# Mutating a minibinder against a TerB family protein

The target is a TerB family tellurite resistance protein from Larsenimonas.

Target sequence: MFDAIQQFFDRMMSDDDQRRNQISVELASAAILCEVMRADQTVAPEEVEVMKAALVRQFNLSAPDVNELMTLARQETDAAVDHYQFVRLLNDQLPQEDRFHLLCAMWQIAWADGELAPLEEARIRKLADLLFLSHSDFIRAKVQVQSQRDAAG

Starting binder: SPDDEELRREAEAILDEARREGKSLMAVALRLLRLGKRAKAEGLDPKEIVLEAIIEYGEEMGFDRSEIAQHVNFLRRHLP

Modelled complex:
Amino acid sequence: MFDAIQQFFDRMMSDDDQRRNQISVELASAAILCEVMRADQTVAPEEVEVMKAALVRQFNLSAPDVNELMTLARQETDAAVDHYQFVRLLNDQLPQEDRFHLLCAMWQIAWADGELAPLEEARIRKLADLLFLSHSDFIRAKVQVQSQRDAAG
Amino acid sequence: SPDDEELRREAEAILDEARREGKSLMAVALRLLRLGKRAKAEGLDPKEIVLEAIIEYGEEMGFDRSEIAQHVNFLRRHLP
Repeated sequence: MFDAIQQFFDRMMSDDDQRRNQISVELASAAILCEVMRADQTVAPEEVEVMKAALVRQFNLSAPDVNELMTLARQETDAAVDHYQFVRLLNDQLPQEDRFHLLCAMWQIAWADGELAPLEEARIRKLADLLFLSHSDFIRAKVQVQSQRDAAG
Repeated sequence: SPDDEELRREAEAILDEARREGKSLMAVALRLLRLGKRAKAEGLDPKEIVLEAIIEYGEEMGFDRSEIAQHVNFLRRHLP
């Protein structure tokens, strides 16, 4: 019976609510992290594993769930005409603290192979600006991630 | 049909586990998506069952309506 699905859509509030709900926060977050990995035109296995770990932590997803989310995110970024749609959604729906955690994930990805390329840093700077994270947030996230790497060393 | 009944039981098992563990809508949606993709590969038509399941879980657990809609649309977009 289609009644429950139809009743759910009949109860949706406005056209704006329906438009805002086309992409999930989790998918948009994964898509943004995929953009960082592609910035240096080489995707290392270490970068993939760092991205998986970040998504597991941020959304409390199992590893198989994150693997599927990453596959779908790559499909979305490959098909996207306007990749800024993901940033707009994240600004609408993630609090600043969660956007900051995404910035930390971007830095973790950039350091995954032990090197930080200037192109990767420039991409992270642009994304941080688009996510309305301050220069202070940008530096704080960079230092925090570097500290974590140094302590693991 | 017996195939649809089995598919409904599998979807309900996903929801039962999710209720016990307090899983997020995305965790449930991804498991329902895997179930739906498998069912589609077996020649079934899982879409109604999967969409009803995510709505049931979201409403029962008190998730915000806009968040439920995001995950309904996620399943509609990615379920073949």

All structures and binding effects described here are computed, not measured.

## Round 1: E48→A

In the E48→A variant, the predicted interaction with the target is preserved. The glutamate, on binder helix 3, lies against target M1 and F2, whereas alanine only grazes M1. Binder A69 also loses contact with target M12. These contacts appear dispensable, and the starting design remains the incumbent.

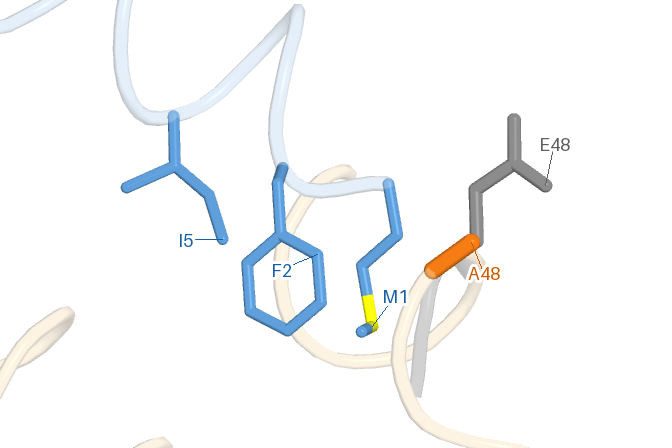
E48→A near target M1, F2 and I5, with the old side chain gray, the new one orange and target residues blue. In every panel, a dashed line is a polar contact in that particular model; the discussion ignores those that don't recur across predictions.

## Round 2: R34→L

The predicted outcome of R34→L is a large loss of binding. From binder helix 2, the arginine forms salt bridges with target D65 and E68. With leucine, the binder cannot be placed reliably on the target. A likely reason is that a shorter, uncharged side chain cannot pair with this acidic patch. The incumbent keeps R34.

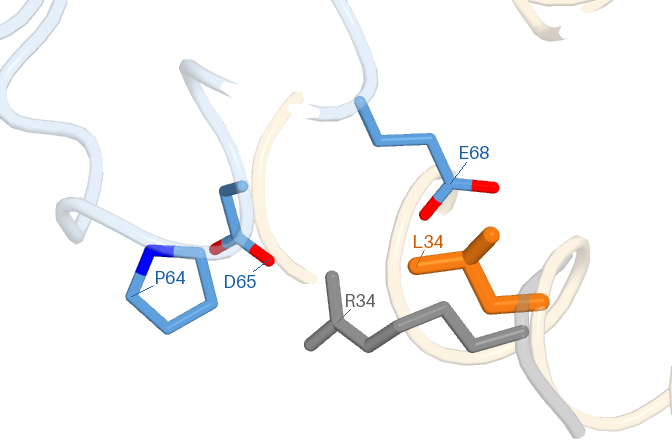
R34→L near target P64, D65 and E68, with the variant laid onto the earlier design's pose.

## Round 3: E48→K + E52→Q

E48→K + E52→Q is probably a neutral change for predicted binding. The helix 3 glutamates rest against the target's N-terminus, E48 on M1 and F2, and E52 on I5. The new lysine merely brushes target I5, and the glutamine skims F2, A4 and I5. Neither glutamate has a salt bridge to lose, which may explain the tolerance. The incumbent stands.

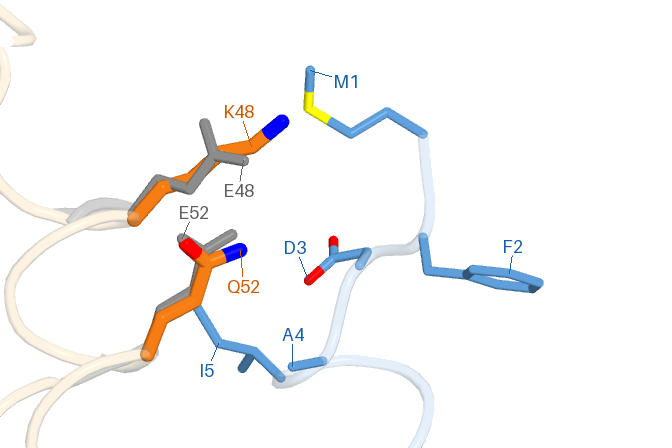
E48→K + E52→Q beside target M1, F2, D3, A4 and I5.

## Round 4: L33→F

L33→F probably improves binding in the model. On helix 2, leucine lies against target E68. Phenylalanine keeps that contact and reaches target L72, so the larger ring plausibly covers more nonpolar surface. Binder Q70 also gains a hydrogen bond to target N21. This variant becomes the incumbent.

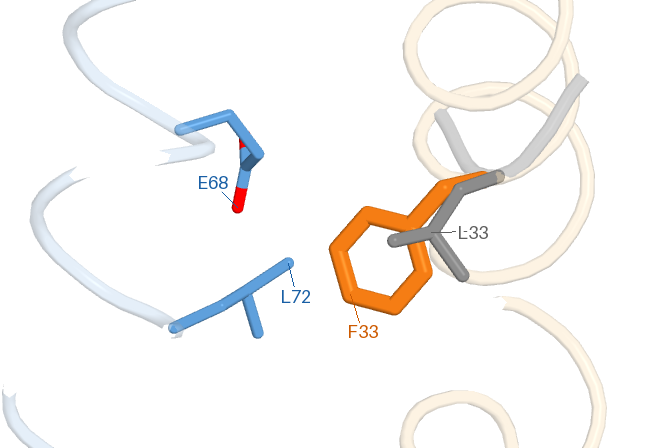
L33→F beside target E68 and L72.

## Round 5: M26→F + S66→E

In the M26→F + S66→E variant, the predicted interaction is greatly weakened. On helix 2, phenylalanine retains methionine's contacts with target E26, L61 and L69 and adds S24. On helix 4, serine hardly reaches target N21, while glutamate forms a salt bridge with R20. Binder Q70 trades its hydrogen bond to target N21 for one to the I23 backbone.

These favorable-looking contacts do not explain the loss, and this round alone cannot separate the mutations. Neither is kept.

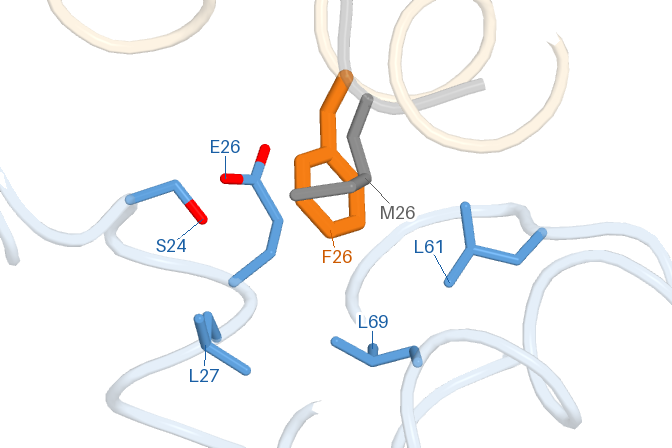
M26→F among target S24, E26, L27, L61 and L69.

## Round 6: A27→H + N73→R

The computed outcome of A27→H + N73→R is a large loss of binding. A27, on helix 2, sits just within reach of target L61 and D65. N73, on helix 4, hydrogen-bonds to the backbone of target N21 and leans on Q22. The variant has no dependable binding arrangement, so its contacts cannot be read. Either mutation could be responsible, and both are dropped.

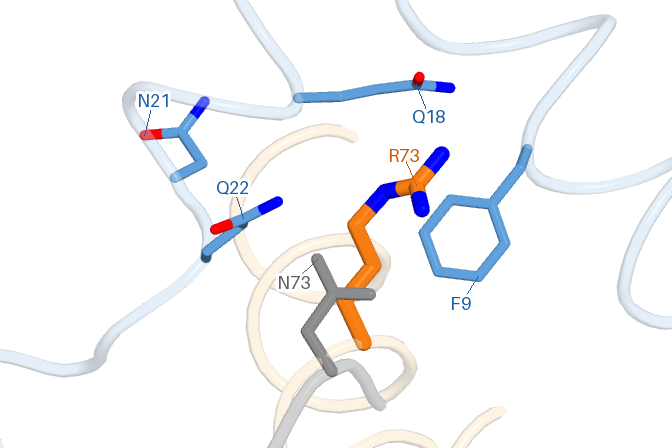
N73→R near target F9, Q18, N21 and Q22.

## Round 7: M26→F

On its own, M26→F gives a probably worse binder in the predictions. The ring again adds target S24 to methionine's partners E26, L61 and L69, and binder H71 also meets S24. However, binder L30 loses target L69, and binder Q70 loses its hydrogen bond to N21. In this background, the ring may fit only at its neighbors' expense.

The loss is smaller than in round 5, suggesting that S66→E adds a cost of its own there. The incumbent is unchanged.

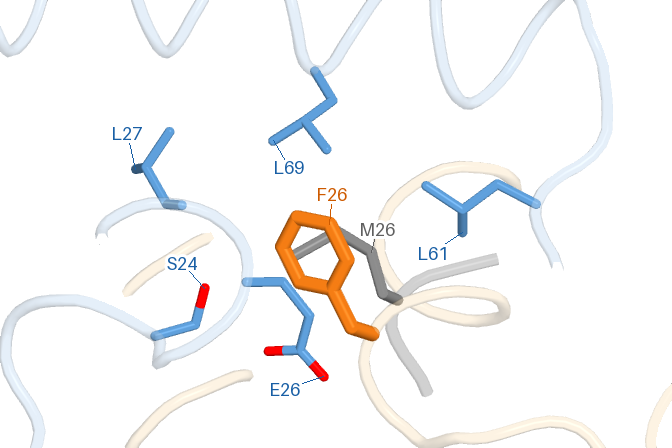
M26→F beside target S24, E26, L27, L61 and L69.

## Round 8: L51→F + N73→Y

L51→F + N73→Y probably improves predicted binding. On helix 3, leucine touches target I5, while phenylalanine reaches both I5 and F9. On helix 4, tyrosine gives up asparagine's contacts with target N21 and Q22 to lie against F9, M13 and Q18. Both rings thus meet hydrophobic residues near the target's N-terminus, a plausible source of the gain, though their shares are unknown.

Elsewhere, binder K47 gains a salt bridge with target D3 and contact with I5. Binder M26 loses target L61 and L69, and binder L30 loses E68. Both mutations enter the incumbent.

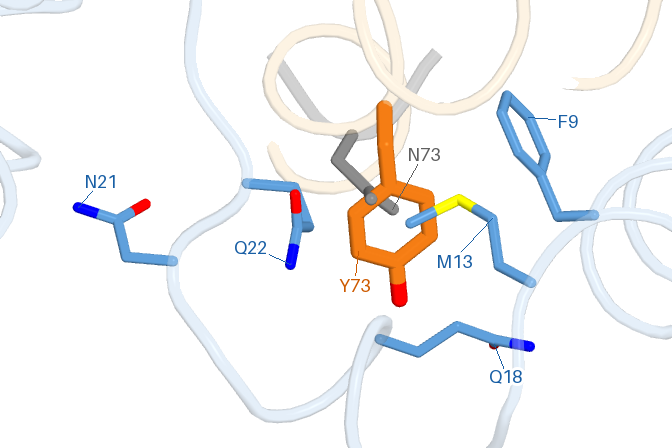
N73→Y near target F9, M13, Q18, N21 and Q22.

## Round 9: I68→L

In the I68→L variant, the modelled interaction is weakened. The incumbent's isoleucine, on helix 4, has no consistent target partner, whereas leucine meets target F8. Yet binder F51 loses target F9, and binder K47 loses D3 and I5. Changing the side chain's branching may disturb how helix 3 sits. The incumbent retains I68.

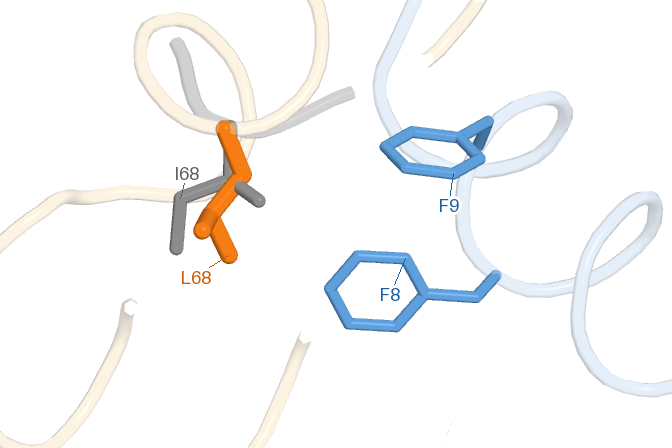
I68→L beside target F8 and F9.

## Round 10: A27→Q

The expected outcome of A27→Q is a large loss of binding. Alanine only skirts target L61 and D65. Glutamine hydrogen-bonds to the backbone of target N60, while binder L30 loses target L69. There may be little room here for a larger side chain, which would also fit the histidine result in round 6. Alanine stays.

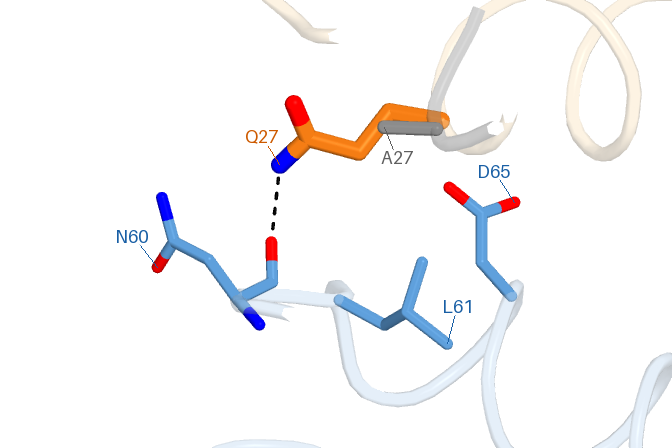
A27→Q near target N60, L61 and D65.

## Round 11: R77→Y

R77→Y is probably a far worse binder, according to the prediction. The helix 4 arginine hydrogen-bonds to target N21 and forms a salt bridge with E76. With tyrosine, no convincing complex emerges. A rigid, neutral ring presumably cannot replace arginine's flexible reach and positive charge. The incumbent stands.

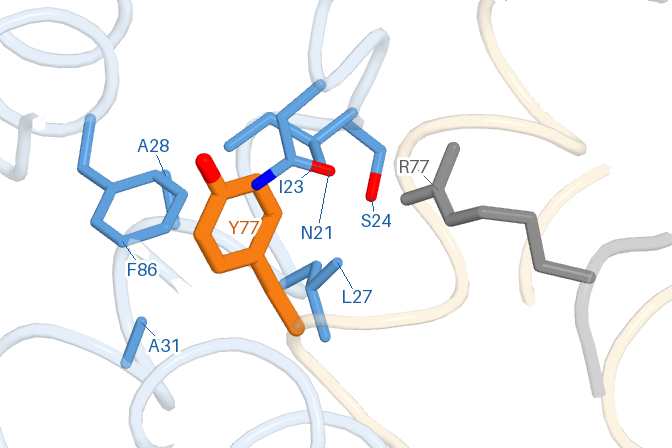
R77→Y near target N21, I23, S24 and L27, with the variant laid onto the earlier design's pose.

## Round 12: S66→I

S66→I probably impairs binding in the model. The serine has only glancing contact with target M12, while isoleucine rests against N21. Binder Q70 gains a hydrogen bond to target N21, and binder M26 regains L61. However, binder K47 loses target D3 and I5, and binder K37 no longer lies against E68. As with glutamate in round 5, extra bulk may shift the interface unfavorably. Serine is retained.

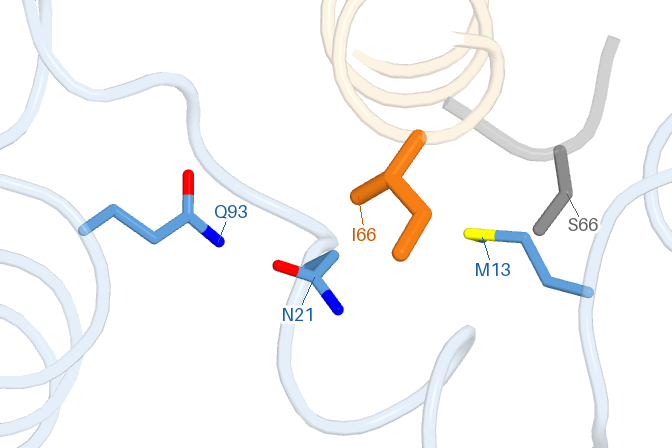
S66→I near target M13, N21 and Q93, with the old binder laid onto the new pose.

## Round 13: R34→Y + Y73→W

In the R34→Y + Y73→W variant, the predicted interaction is severely weakened. In the incumbent, R34 pairs with target D65 and lies along P64 and E68, while Y73 covers target F9, M13 and Q18. The variant's placement is too uncertain to assign contacts. Given round 2, removing the arginine could be enough, so tryptophan cannot be judged separately. Neither mutation is kept.

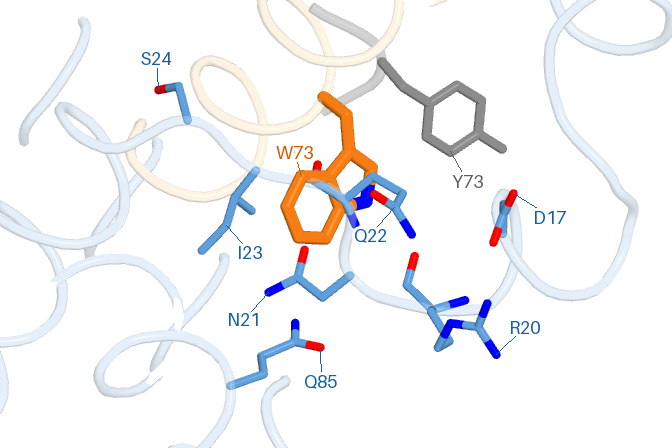
Y73→W near target D17, R20, N21 and Q22, with the variant laid onto the earlier design's pose.

## Round 14: M26→F

The predicted outcome of M26→F is a gain in binding. In this incumbent, methionine touches only target E26, whereas phenylalanine spans S24, E26 and L61. Binder K23 gains a hydrogen bond to the target N60 backbone, binder L30 regains E68, and binder R31 meets D65. Binder K47 and R76 lose salt bridges with target D3, and binder F74 loses L27.

The same mutation is unfavorable in round 7, but L51→F + N73→Y has since loosened methionine's contacts. The ring may now fill space that methionine no longer occupies, so a rejected mutation can deserve another test in a new background. This variant becomes the incumbent.

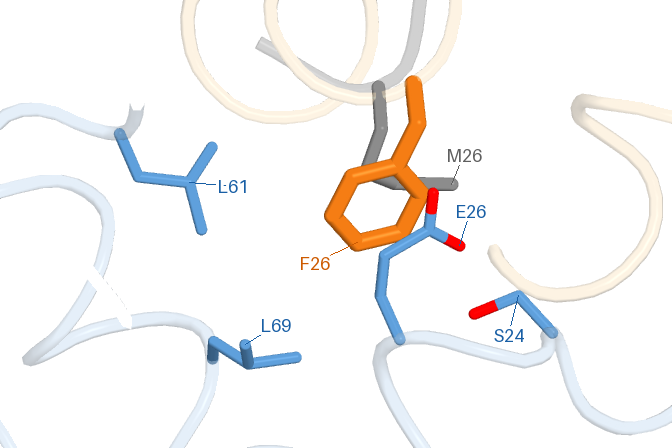
M26→F beside target S24, E26, L61 and L69.

## Round 15: R77→W

R77→W probably makes a far worse binder in the model. Arginine now lies against target Q22 and hydrogen-bonds to it, while keeping its salt bridge with E76. Tryptophan, like tyrosine, leaves the binder without a credible placement. Both results suggest that this site favors a flexible cation over an aromatic ring. R77 stays.

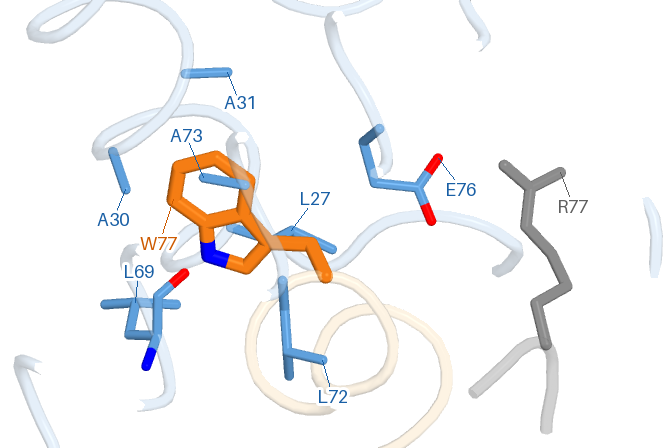
R77→W near target L27, L69, L72 and E76, with the variant laid onto the earlier design's pose.

## Round 16: Y73→T

Y73→T probably impairs predicted binding. Tyrosine spreads across target F9, M13, Q18, N21 and Q22 and hydrogen-bonds to Q18. Threonine scarcely reaches F9 and M13. Neighboring binder F74 also loses its backbone hydrogen bond with target N21 and its contacts with I23 and S24. Threonine seems too short to cover this surface, and the incumbent keeps Y73.

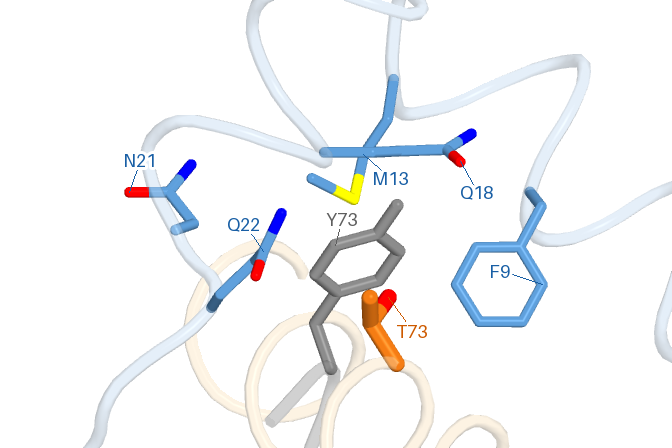
Y73→T beside target F9, M13, Q18, N21 and Q22.

## The final design

The best design is the round 14 variant, carrying M26→F + L33→F + L51→F + N73→Y. It is predicted to bind far better than the start, with a confidently modelled interface.

Final binder: SPDDEELRREAEAILDEARREGKSLFAVALRLFRLGKRAKAEGLDPKEIVFEAIIEYGEEMGFDRSEIAQHVYFLRRHLP

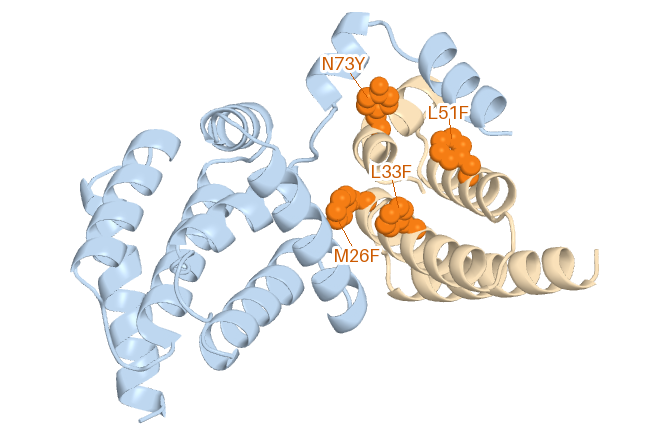
The whole final complex, with the target pale blue, the binder pale orange and the side chains that differ from the start as orange spheres.

## What this target wants

The predictions favor aromatic side chains over the target's nonpolar patches. Binder F33 reaches target L72, while binder F51 and Y73 meet the stretch containing I5, F8, F9 and M13. Tyrosine's hydroxyl also suits the polar rim near target Q18, though F51 is never tested alone. Binder F26, against target S24, E26 and L61, is favored only once F51 and Y73 are present.

They also favor long, positive side chains opposite the target's acids: binder R34 at D65 and binder R77 at E76. Binder K37 and H78 add polar contacts with target E68 and E76, respectively, but their importance is untested.

Binder positions 27 and 66 appear best kept small, and 68 prefers isoleucine to leucine, while 48 and 52 tolerate the changes tried. The predictions argue against replacing R34 or R77 with leucine or aromatic residues as tried here, shrinking Y73, or trusting a new contact without checking what the rest of the interface gives up.